Side chains and fit in a minibinder for a Helicobacter pylori repeat protein

The target is a tetratricopeptide repeat protein from Helicobacter pylori.

Target sequence: GVLYQKGEGVEKDLTKAAYFYSKACDLKYGGGCGNLGVLYQKGEGVEKDLTKAAYFYSKACELKESFGCGALAVLYINGQGVEKDLTKADQYISKACKLGDQEACEVLKEK

Starting binder sequence: SEEEIEEVEEEIKEEIKVIKALVKKLGKSPRQREKAENFAAVAEEFEEIFKEMKEEGASAGELGALLAVLEDIRGNTERYTREEARARLAAQ

Co-folded model of the target and the binder:
Amino acid sequence: GVLYQKGEGVEKDLTKAAYFYSKACDLKYGGGCGNLGVLYQKGEGVEKDLTKAAYFYSKACELKESFGCGALAVLYINGQGVEKDLTKADQYISKACKLGDQEACEVLKEK
Amino acid sequence: SEEEIEEVEEEIKEEIKVIKALVKKLGKSPRQREKAENFAAVAEEFEEIFKEMKEEGASAGELGALLAVLEDIRGNTERYTREEARARLAAQ
Repeated sequence: GVLYQKGEGVEKDLTKAAYFYSKACDLKYGGGCGNLGVLYQKGEGVEKDLTKAAYFYSKACELKESFGCGALAVLYINGQGVEKDLTKADQYISKACKLGDQEACEVLKEK
Repeated sequence: SEEEIEEVEEEIKEEIKVIKALVKKLGKSPRQREKAENFAAVAEEFEEIFKEMKEEGASAGELGALLAVLEDIRGNTERYTREEARARLAAQ
């Protein structure tokens, strides 16, 4: 049933999810790195920490997950957890495009 | 409850089974072999974690967190499988 799938009733244990995503990230699952980045960005299950969010998005991007590259680019655009840097943002958008993120490709063409 | 725990455990078993089958299929593609190997390693490690959690009497909430991570892995594996199918069509 729907109640048990995401830890409801069984409340989502987001701290434990962060732990599992951390282990997945260590095993080179870039999706785990990216999702851990999201948890740090939102402060869900862990204390909000935009510097750690940027770090884990960077790890996801290094592991060729386009989401991580795009998310990191947004942090550089807004100066969140990193110093604002539009040149780095463009570099990560380009990488997301090369990894198959069509929206990132469209953003680059509009320049 | 025990029923909720048993249901989540069965879903975890099914997710692991599906991921392993998808990874084996994806691993036959030279383009995706490295990624499939990484997913396989994650699936094996989380299967071992699942066994330990059952032995320790993990809560339904802890099992639910594991299920959520496995569902994420399955979704990504399916995405790469679809990308490989599209790449094969484009090469014809």

Nothing here has been tested at the bench; structures and outcomes alike are computed predictions.

Trial 1 makes the binder mutations E45->D/E62->Q. E45, on helix 2, rests against target L27, while E62, on helix 3, touches target K16 near the like charge of target D13. Is this pair likely to be harmful to binding?

Prediction: Yes, likely harmful. D45 still meets L27, but Q62 only grazes the target. Losing the acid beside K16 may cost more than easing the repulsion from D13 gains, though neither mutation is tested alone. The starting sequence remains the working design.

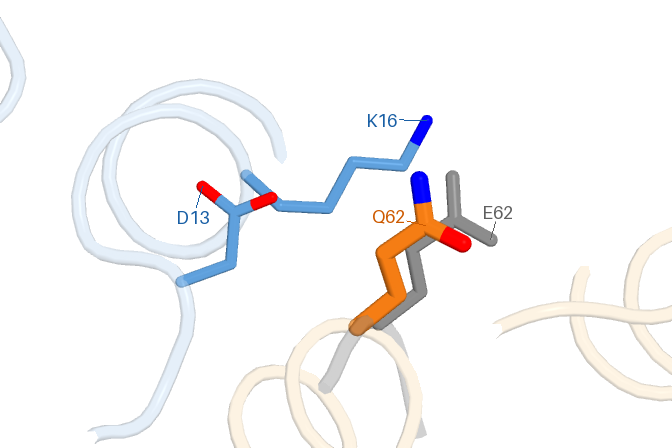
E62->Q near target D13 and K16, with the old side chain gray, the new one orange and target residues blue. Only one of the repeated predictions is pictured each time, with dashes for its possible hydrogen bonds; a bond that most other predictions lack is treated as absent in the text.

Trial 2 reverses the charge beside target L27 with E45->K. Would you expect this to loosen the binder's hold on the target?

Prediction: No, the hold is about the same. K45 also lies against L27, and binder A68 picks up target K12. The leucine probably meets the hydrocarbon stem that glutamate and lysine share. The mutation is not kept.

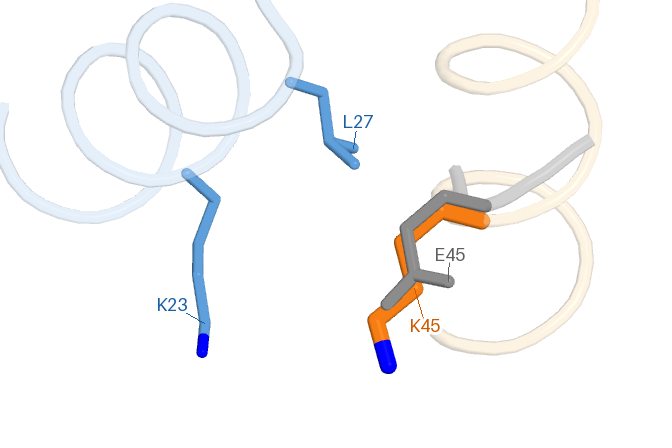
E45->K beside target K23 and L27.

Trial 3 makes F39->Y/V42->Y on helix 2, where F39 touches target Y29 and V42 touches target L27. How does this alter the interaction?

Prediction: The interaction is diminished. Y39 stays on Y29, while Y42 spans L27 and Y29 and hydrogen-bonds to the backbone of target K28. Contacts also change along helix 3, where A65 loses target D13, so the added bulk may disturb the overall fit. Both mutations are dropped.

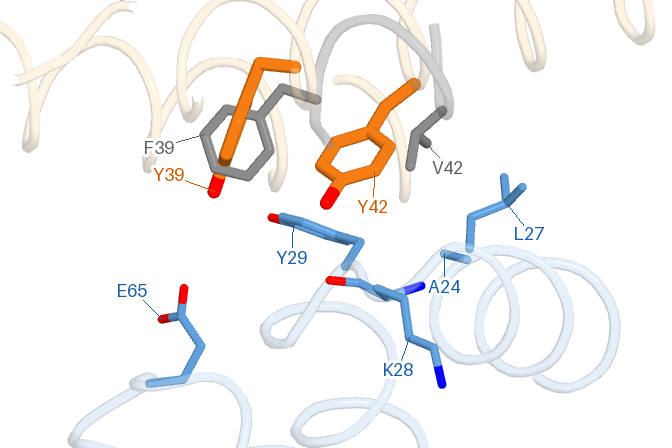
F39->Y/V42->Y with target L27, K28 and Y29.

Trial 4 combines E4->A/E7->A/E45->K/R86->K. E45 touches target L27, E4 on helix 1 brushes target V10, and E7 and R86, on helices 1 and 3, have no steady partner. Tighter or looser binding?

Prediction: Neither, really. K45 keeps L27 and the other three make no lasting contact, suggesting that these side chains matter little to the interface. The working design stands.

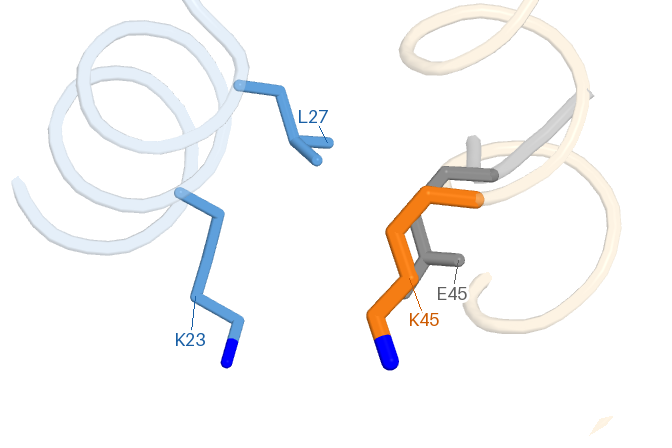
E45->K with target K23 and L27.

Trial 5 makes E62->N/D72->E on helix 3. E62 lies against target K16, and D72 hydrogen-bonds to target Y29 and N35. Is this likely to harm binding?

Prediction: Yes, likely harmful. N62 still touches K16, and E72 keeps both partners while adding contact with Y29. Target A24 passes from binder F46 to V42. The longer acid may nudge the helices, or the missing charge at 62 may matter, as suspected in trial 1. The pair is set aside.

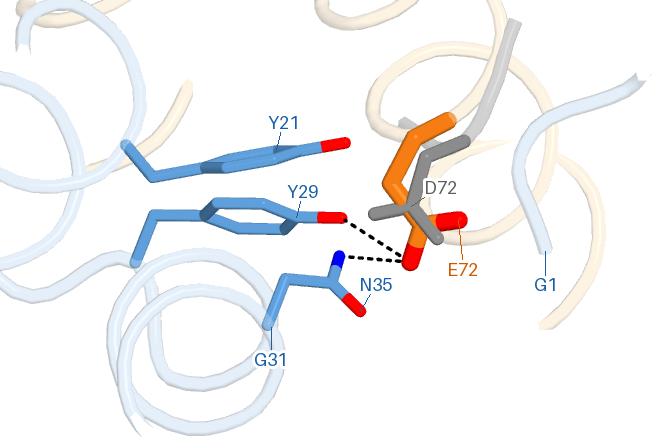
D72->E among target Y21, Y29 and N35.

Trial 6 shortens two helix 3 side chains with L66->V/I73->A. L66 sits against target F20, and I73 against target Y29. Would you expect the hold to loosen?

Prediction: Yes, it loosens greatly. Both smaller residues still reach their partners, but the binder shifts, separating its A65 from target D13 and breaking its Y80 hydrogen bond to target E65. The original bulk plausibly props the helix in position. Neither mutation is kept.

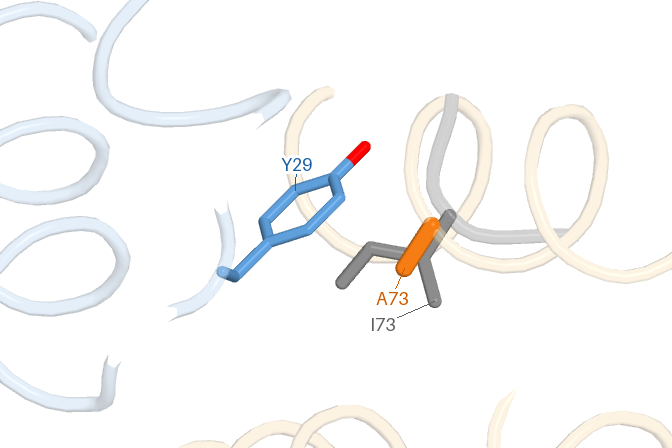
I73->A beside target Y29.

Trial 7 makes F46->I/A60->Y/I73->Y/Y80->R. F46, on helix 2, covers target F20 and A24. On helix 3, A60 meets target V10, I73 meets target Y29, and Y80 hydrogen-bonds to target E65. What happens to the interaction?

Prediction: It is greatly diminished. Y73 stays on Y29 and R80 forms a salt bridge with E65, but I46 and Y60 lose steady contact. Lost nonpolar packing or crowding by the new rings could be responsible, and no single mutation can be blamed. All four are discarded.

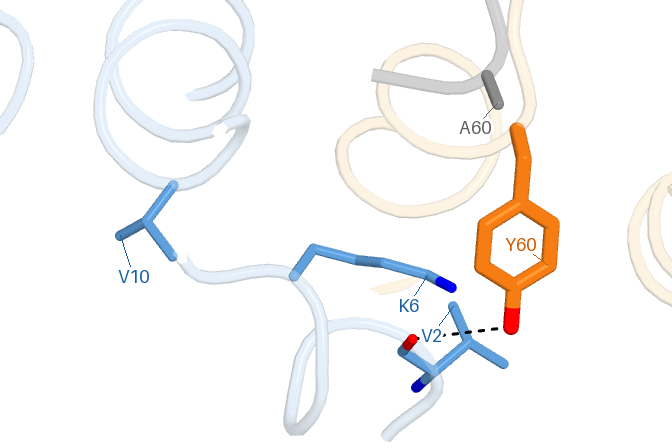
A60->Y near target V2, K6 and V10.

Trial 8 makes V69->Y in the middle of helix 3, where the valine nestles against target F20 and Y21. Tighter or looser binding?

Prediction: Far looser. The binder no longer has a reliably modelled position, so there are no new contacts to read. The likely reason is that a space suited to valine cannot take a tyrosine ring. V69 stays.

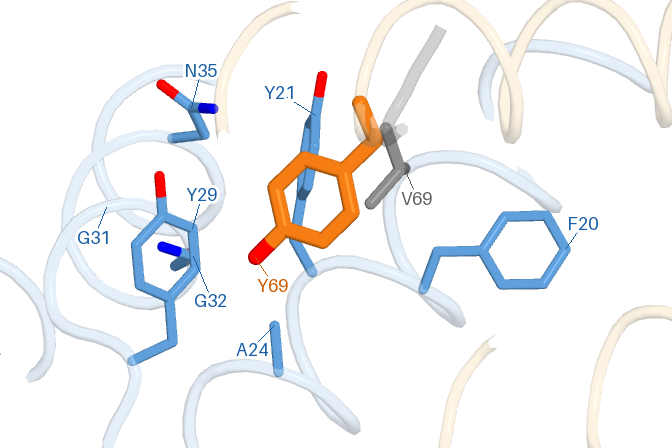
V69->Y among target F20, Y21, A24 and Y29.

Trial 9 makes M53->Q/G61->H/A65->V/L66->V. M53 on helix 2 and L66 on helix 3 touch target F20. G61 skims target V10, E11 and D13, and A65 tucks against target D13, K16, A17 and F20. Is this set likely to be harmful?

Prediction: Yes, likely harmful. H61 hydrogen-bonds to D13, but Q53 scarcely reaches F20, and V65 trades K16 and A17 for target L3. The binder shifts and its Y80 loses target E65, as in trial 6, which shares L66->V. Reshaping the surface around F20 seems costly, and the set is dropped.

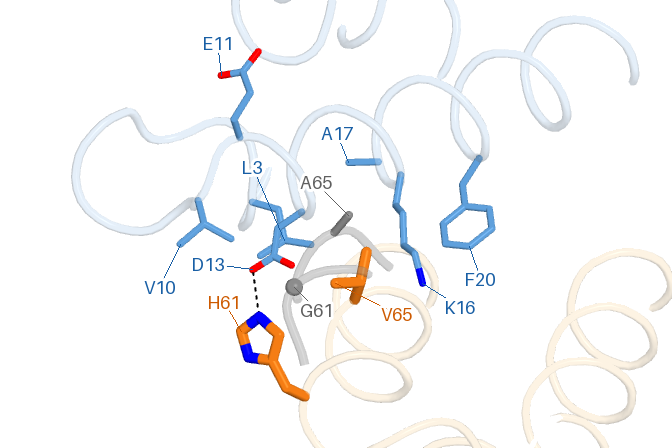
G61->H/A65->V with target L3, D13, K16 and F20.

Trial 10 makes E7->F/K35->W/A60->F/A65->Q. E7 has no steady partner, and K35 on helix 2 grazes target L63, K64 and E65. A60 touches target V10, and A65 sits among target D13, K16, A17 and F20. Would you expect a looser hold?

Prediction: Yes, it loosens. None of the new aromatic rings finds a lasting contact. Q65 hydrogen-bonds to the backbone of D13 and A17 but gives up F20, perhaps a poor exchange for alanine's close fit. The working design is unchanged.

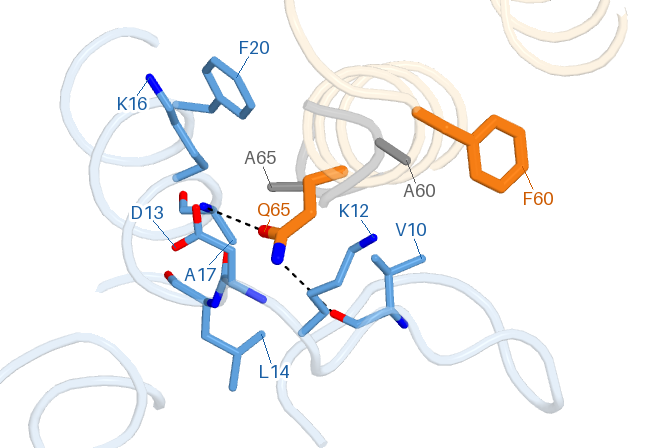
A60->F/A65->Q near target V10, D13, A17 and F20.

Trial 11 makes A60->K/N76->M on helix 3. A60 touches target V10, while N76 leans on target Y29 and hydrogen-bonds to it. How does the interaction change?

Prediction: It is essentially unaltered. K60 merely brushes target E8, and M76 stays against Y29 without the hydrogen bond. That bond may be dispensable, or methionine's packing may compensate. Neither mutation is adopted.

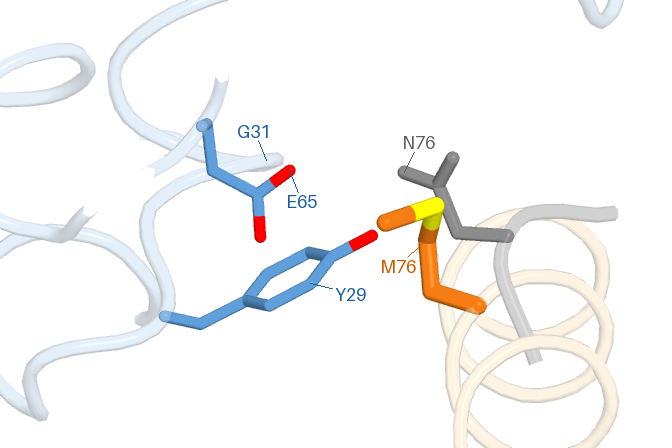
N76->M with target Y29, G31 and E65.

Trial 12 makes E7->A alone, at a helix 1 position without steady target contact. Tighter or looser?

Prediction: Neither, really. A7 finds no partner either, which fits trial 4 and suggests that this position contributes little. E7 remains.

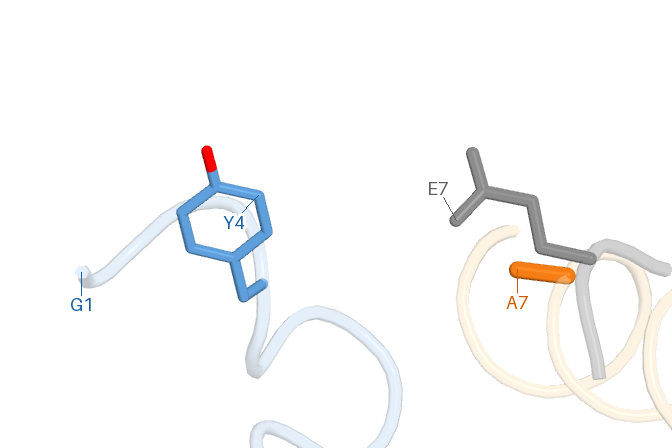
E7->A with target G1 and Y4.

Trial 13 makes G64->E on helix 3, where the glycine lightly touches target Y4. Is this likely to harm binding?

Prediction: No, likely neutral. E64 only skims target V10 and K12. There appears to be room for the acid, but it forms no steady salt bridge and is not retained.

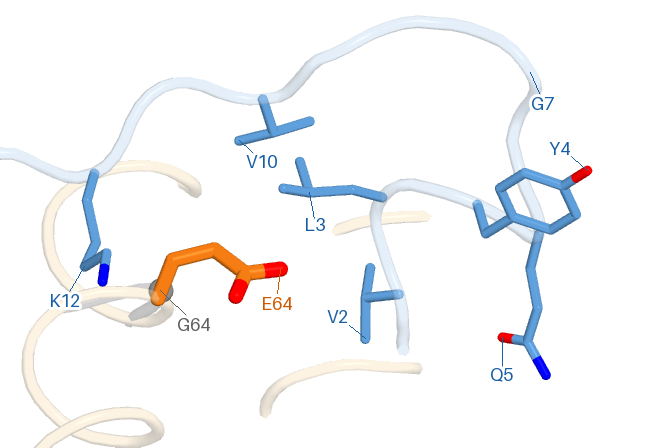
G64->E near target Y4, V10 and K12.

Trial 14 makes F39->Y alone, adding a hydroxyl to the helix 2 ring that rests on target Y29. Would you expect this to loosen the hold?

Prediction: No, it tightens it. Y39 keeps Y29 and gains a hydrogen bond to target E65, the probable source of the improvement. This also points to V42->Y, alone or in combination, as the liability in trial 3. F39->Y enters the working design.

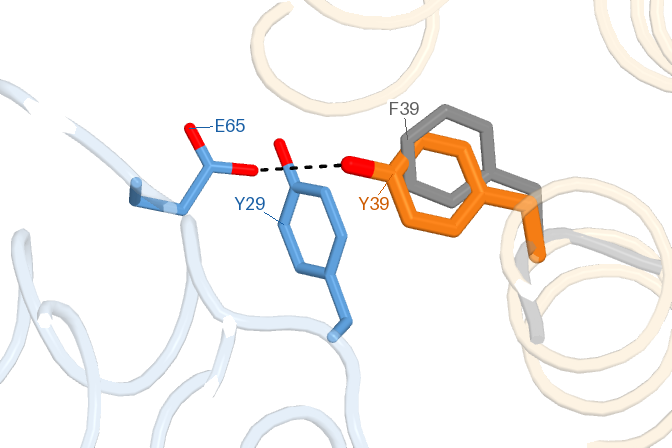
F39->Y with target Y29 and E65.

Trial 15 makes Y39->L/A68->E. Y39 touches target Y29 and bonds to target E65, while A68 on helix 3 now lies against target K12. How do these substitutions alter the interaction?

Prediction: The interaction is enhanced. L39 keeps Y29 but loses the hydrogen bond, while E68 stays against K12 and adds a salt bridge to it. The charge pair plausibly outweighs the lost bond, although leucine may contribute too. Both mutations are carried forward.

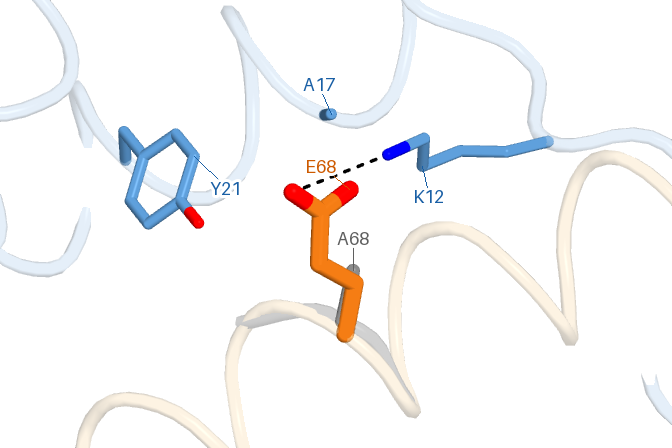
A68->E beside target K12, A17 and Y21.

Trial 16 makes E45->K/F46->L/A60->L/I73->V. In the working design, E45 touches target K23 and L27 and forms a salt bridge with K23. F46 covers target F20 and A24, A60 has no steady partner, and I73 meets target Y29. Tighter or looser binding?

Prediction: Tighter. K45 keeps only L27, L46 and L60 just graze target F20 and V10 respectively, and V73 stays on Y29. Binder D72 gains contact with target Y21. Smaller residues at 46 and 73 might let helix 3 settle closer, but the contacts do not clearly explain the gain. All four join the working design.

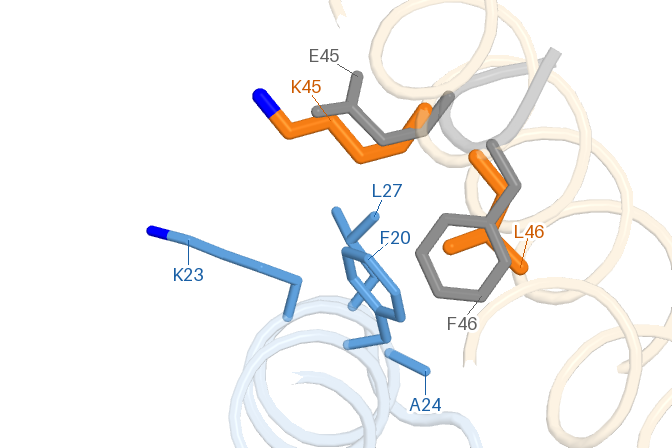
E45->K/F46->L with target F20, K23, A24 and L27.

Trial 17 makes G61->E/A65->E/V73->L/N76->P along helix 3. G61 shares a backbone hydrogen bond with target D13, and A65 fits against target K16, A17 and F20. V73 and N76 both touch target Y29, N76 with a hydrogen bond. Is this likely to be harmful?

Prediction: Yes, likely very harmful. Binder E61 loses the backbone bond, and the new acid at 65 sits near the like charge of target D13. L73 keeps Y29, but P76 does not. The binder shifts, gaining a few contacts elsewhere while its E68 stops resting against target K12. Repulsion, crowding and proline's disruption of the helix are all plausible causes. The set is rejected.

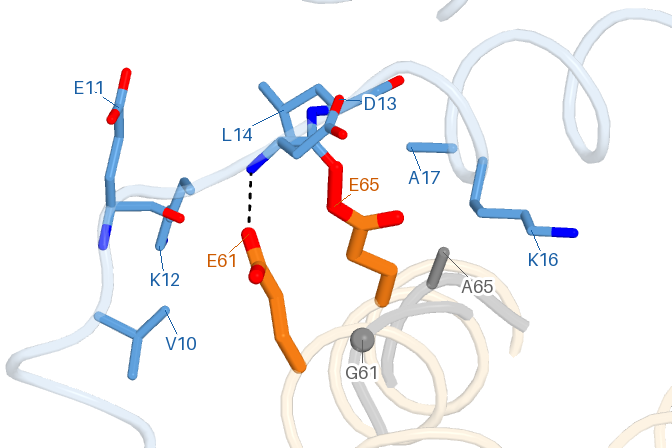
G61->E/A65->E near target K12, D13, L14 and K16.

The best design overall comes from trial 16. It carries F39->L/E45->K/F46->L/A60->L/A68->E/I73->V and is predicted to bind far better than the start.

Final binder sequence: SEEEIEEVEEEIKEEIKVIKALVKKLGKSPRQREKAENLAAVAEKLEEIFKEMKEEGASLGELGALLEVLEDVRGNTERYTREEARARLAAQ

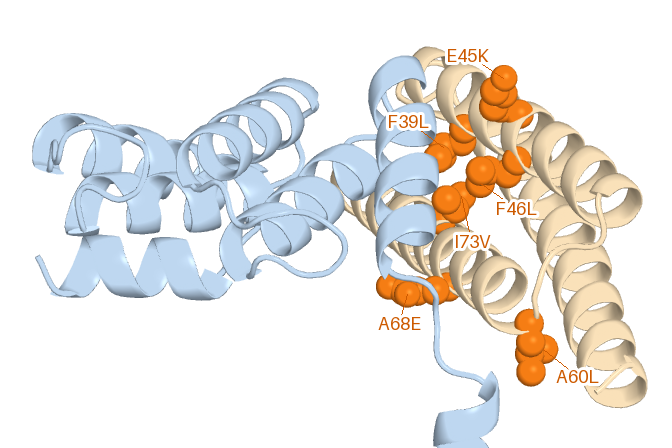
The final complex, with the target pale blue, the binder pale orange and side chains that differ from the start as orange spheres.

What, then, does this target want? The predictions favor a nonpolar face of modestly sized side chains on binder helices 2 and 3. Binder I49, M53, A65, L66 and V69 gather around target F20, with V69 also meeting target Y21. Binder V42 covers target A24 and L27, while binder L39 and V73 meet target Y29.

Around that face, the predictions favor matched polar partners: binder E62 with target K16, binder E68 with target K12 and Y21, binder D72 with target Y29 and N35, and binder R79 and Y80 with target E65. Binder G61 bonds to the backbone of target D13. Binder positions 7 and 64 tolerate the changes tried, and 45 accepts either glutamate or lysine.

The clearest thing to avoid is a large ring at binder position 69. With less certainty, because the mutations come in groups, the predictions also disfavor bulk at 42, 61 or 65, removing the acid at 62, shortening 66, alanine at 73 and proline at 76. Several designs gain a hydrogen bond yet lose predicted affinity, so new polar contacts seem to help only when the central fit is preserved.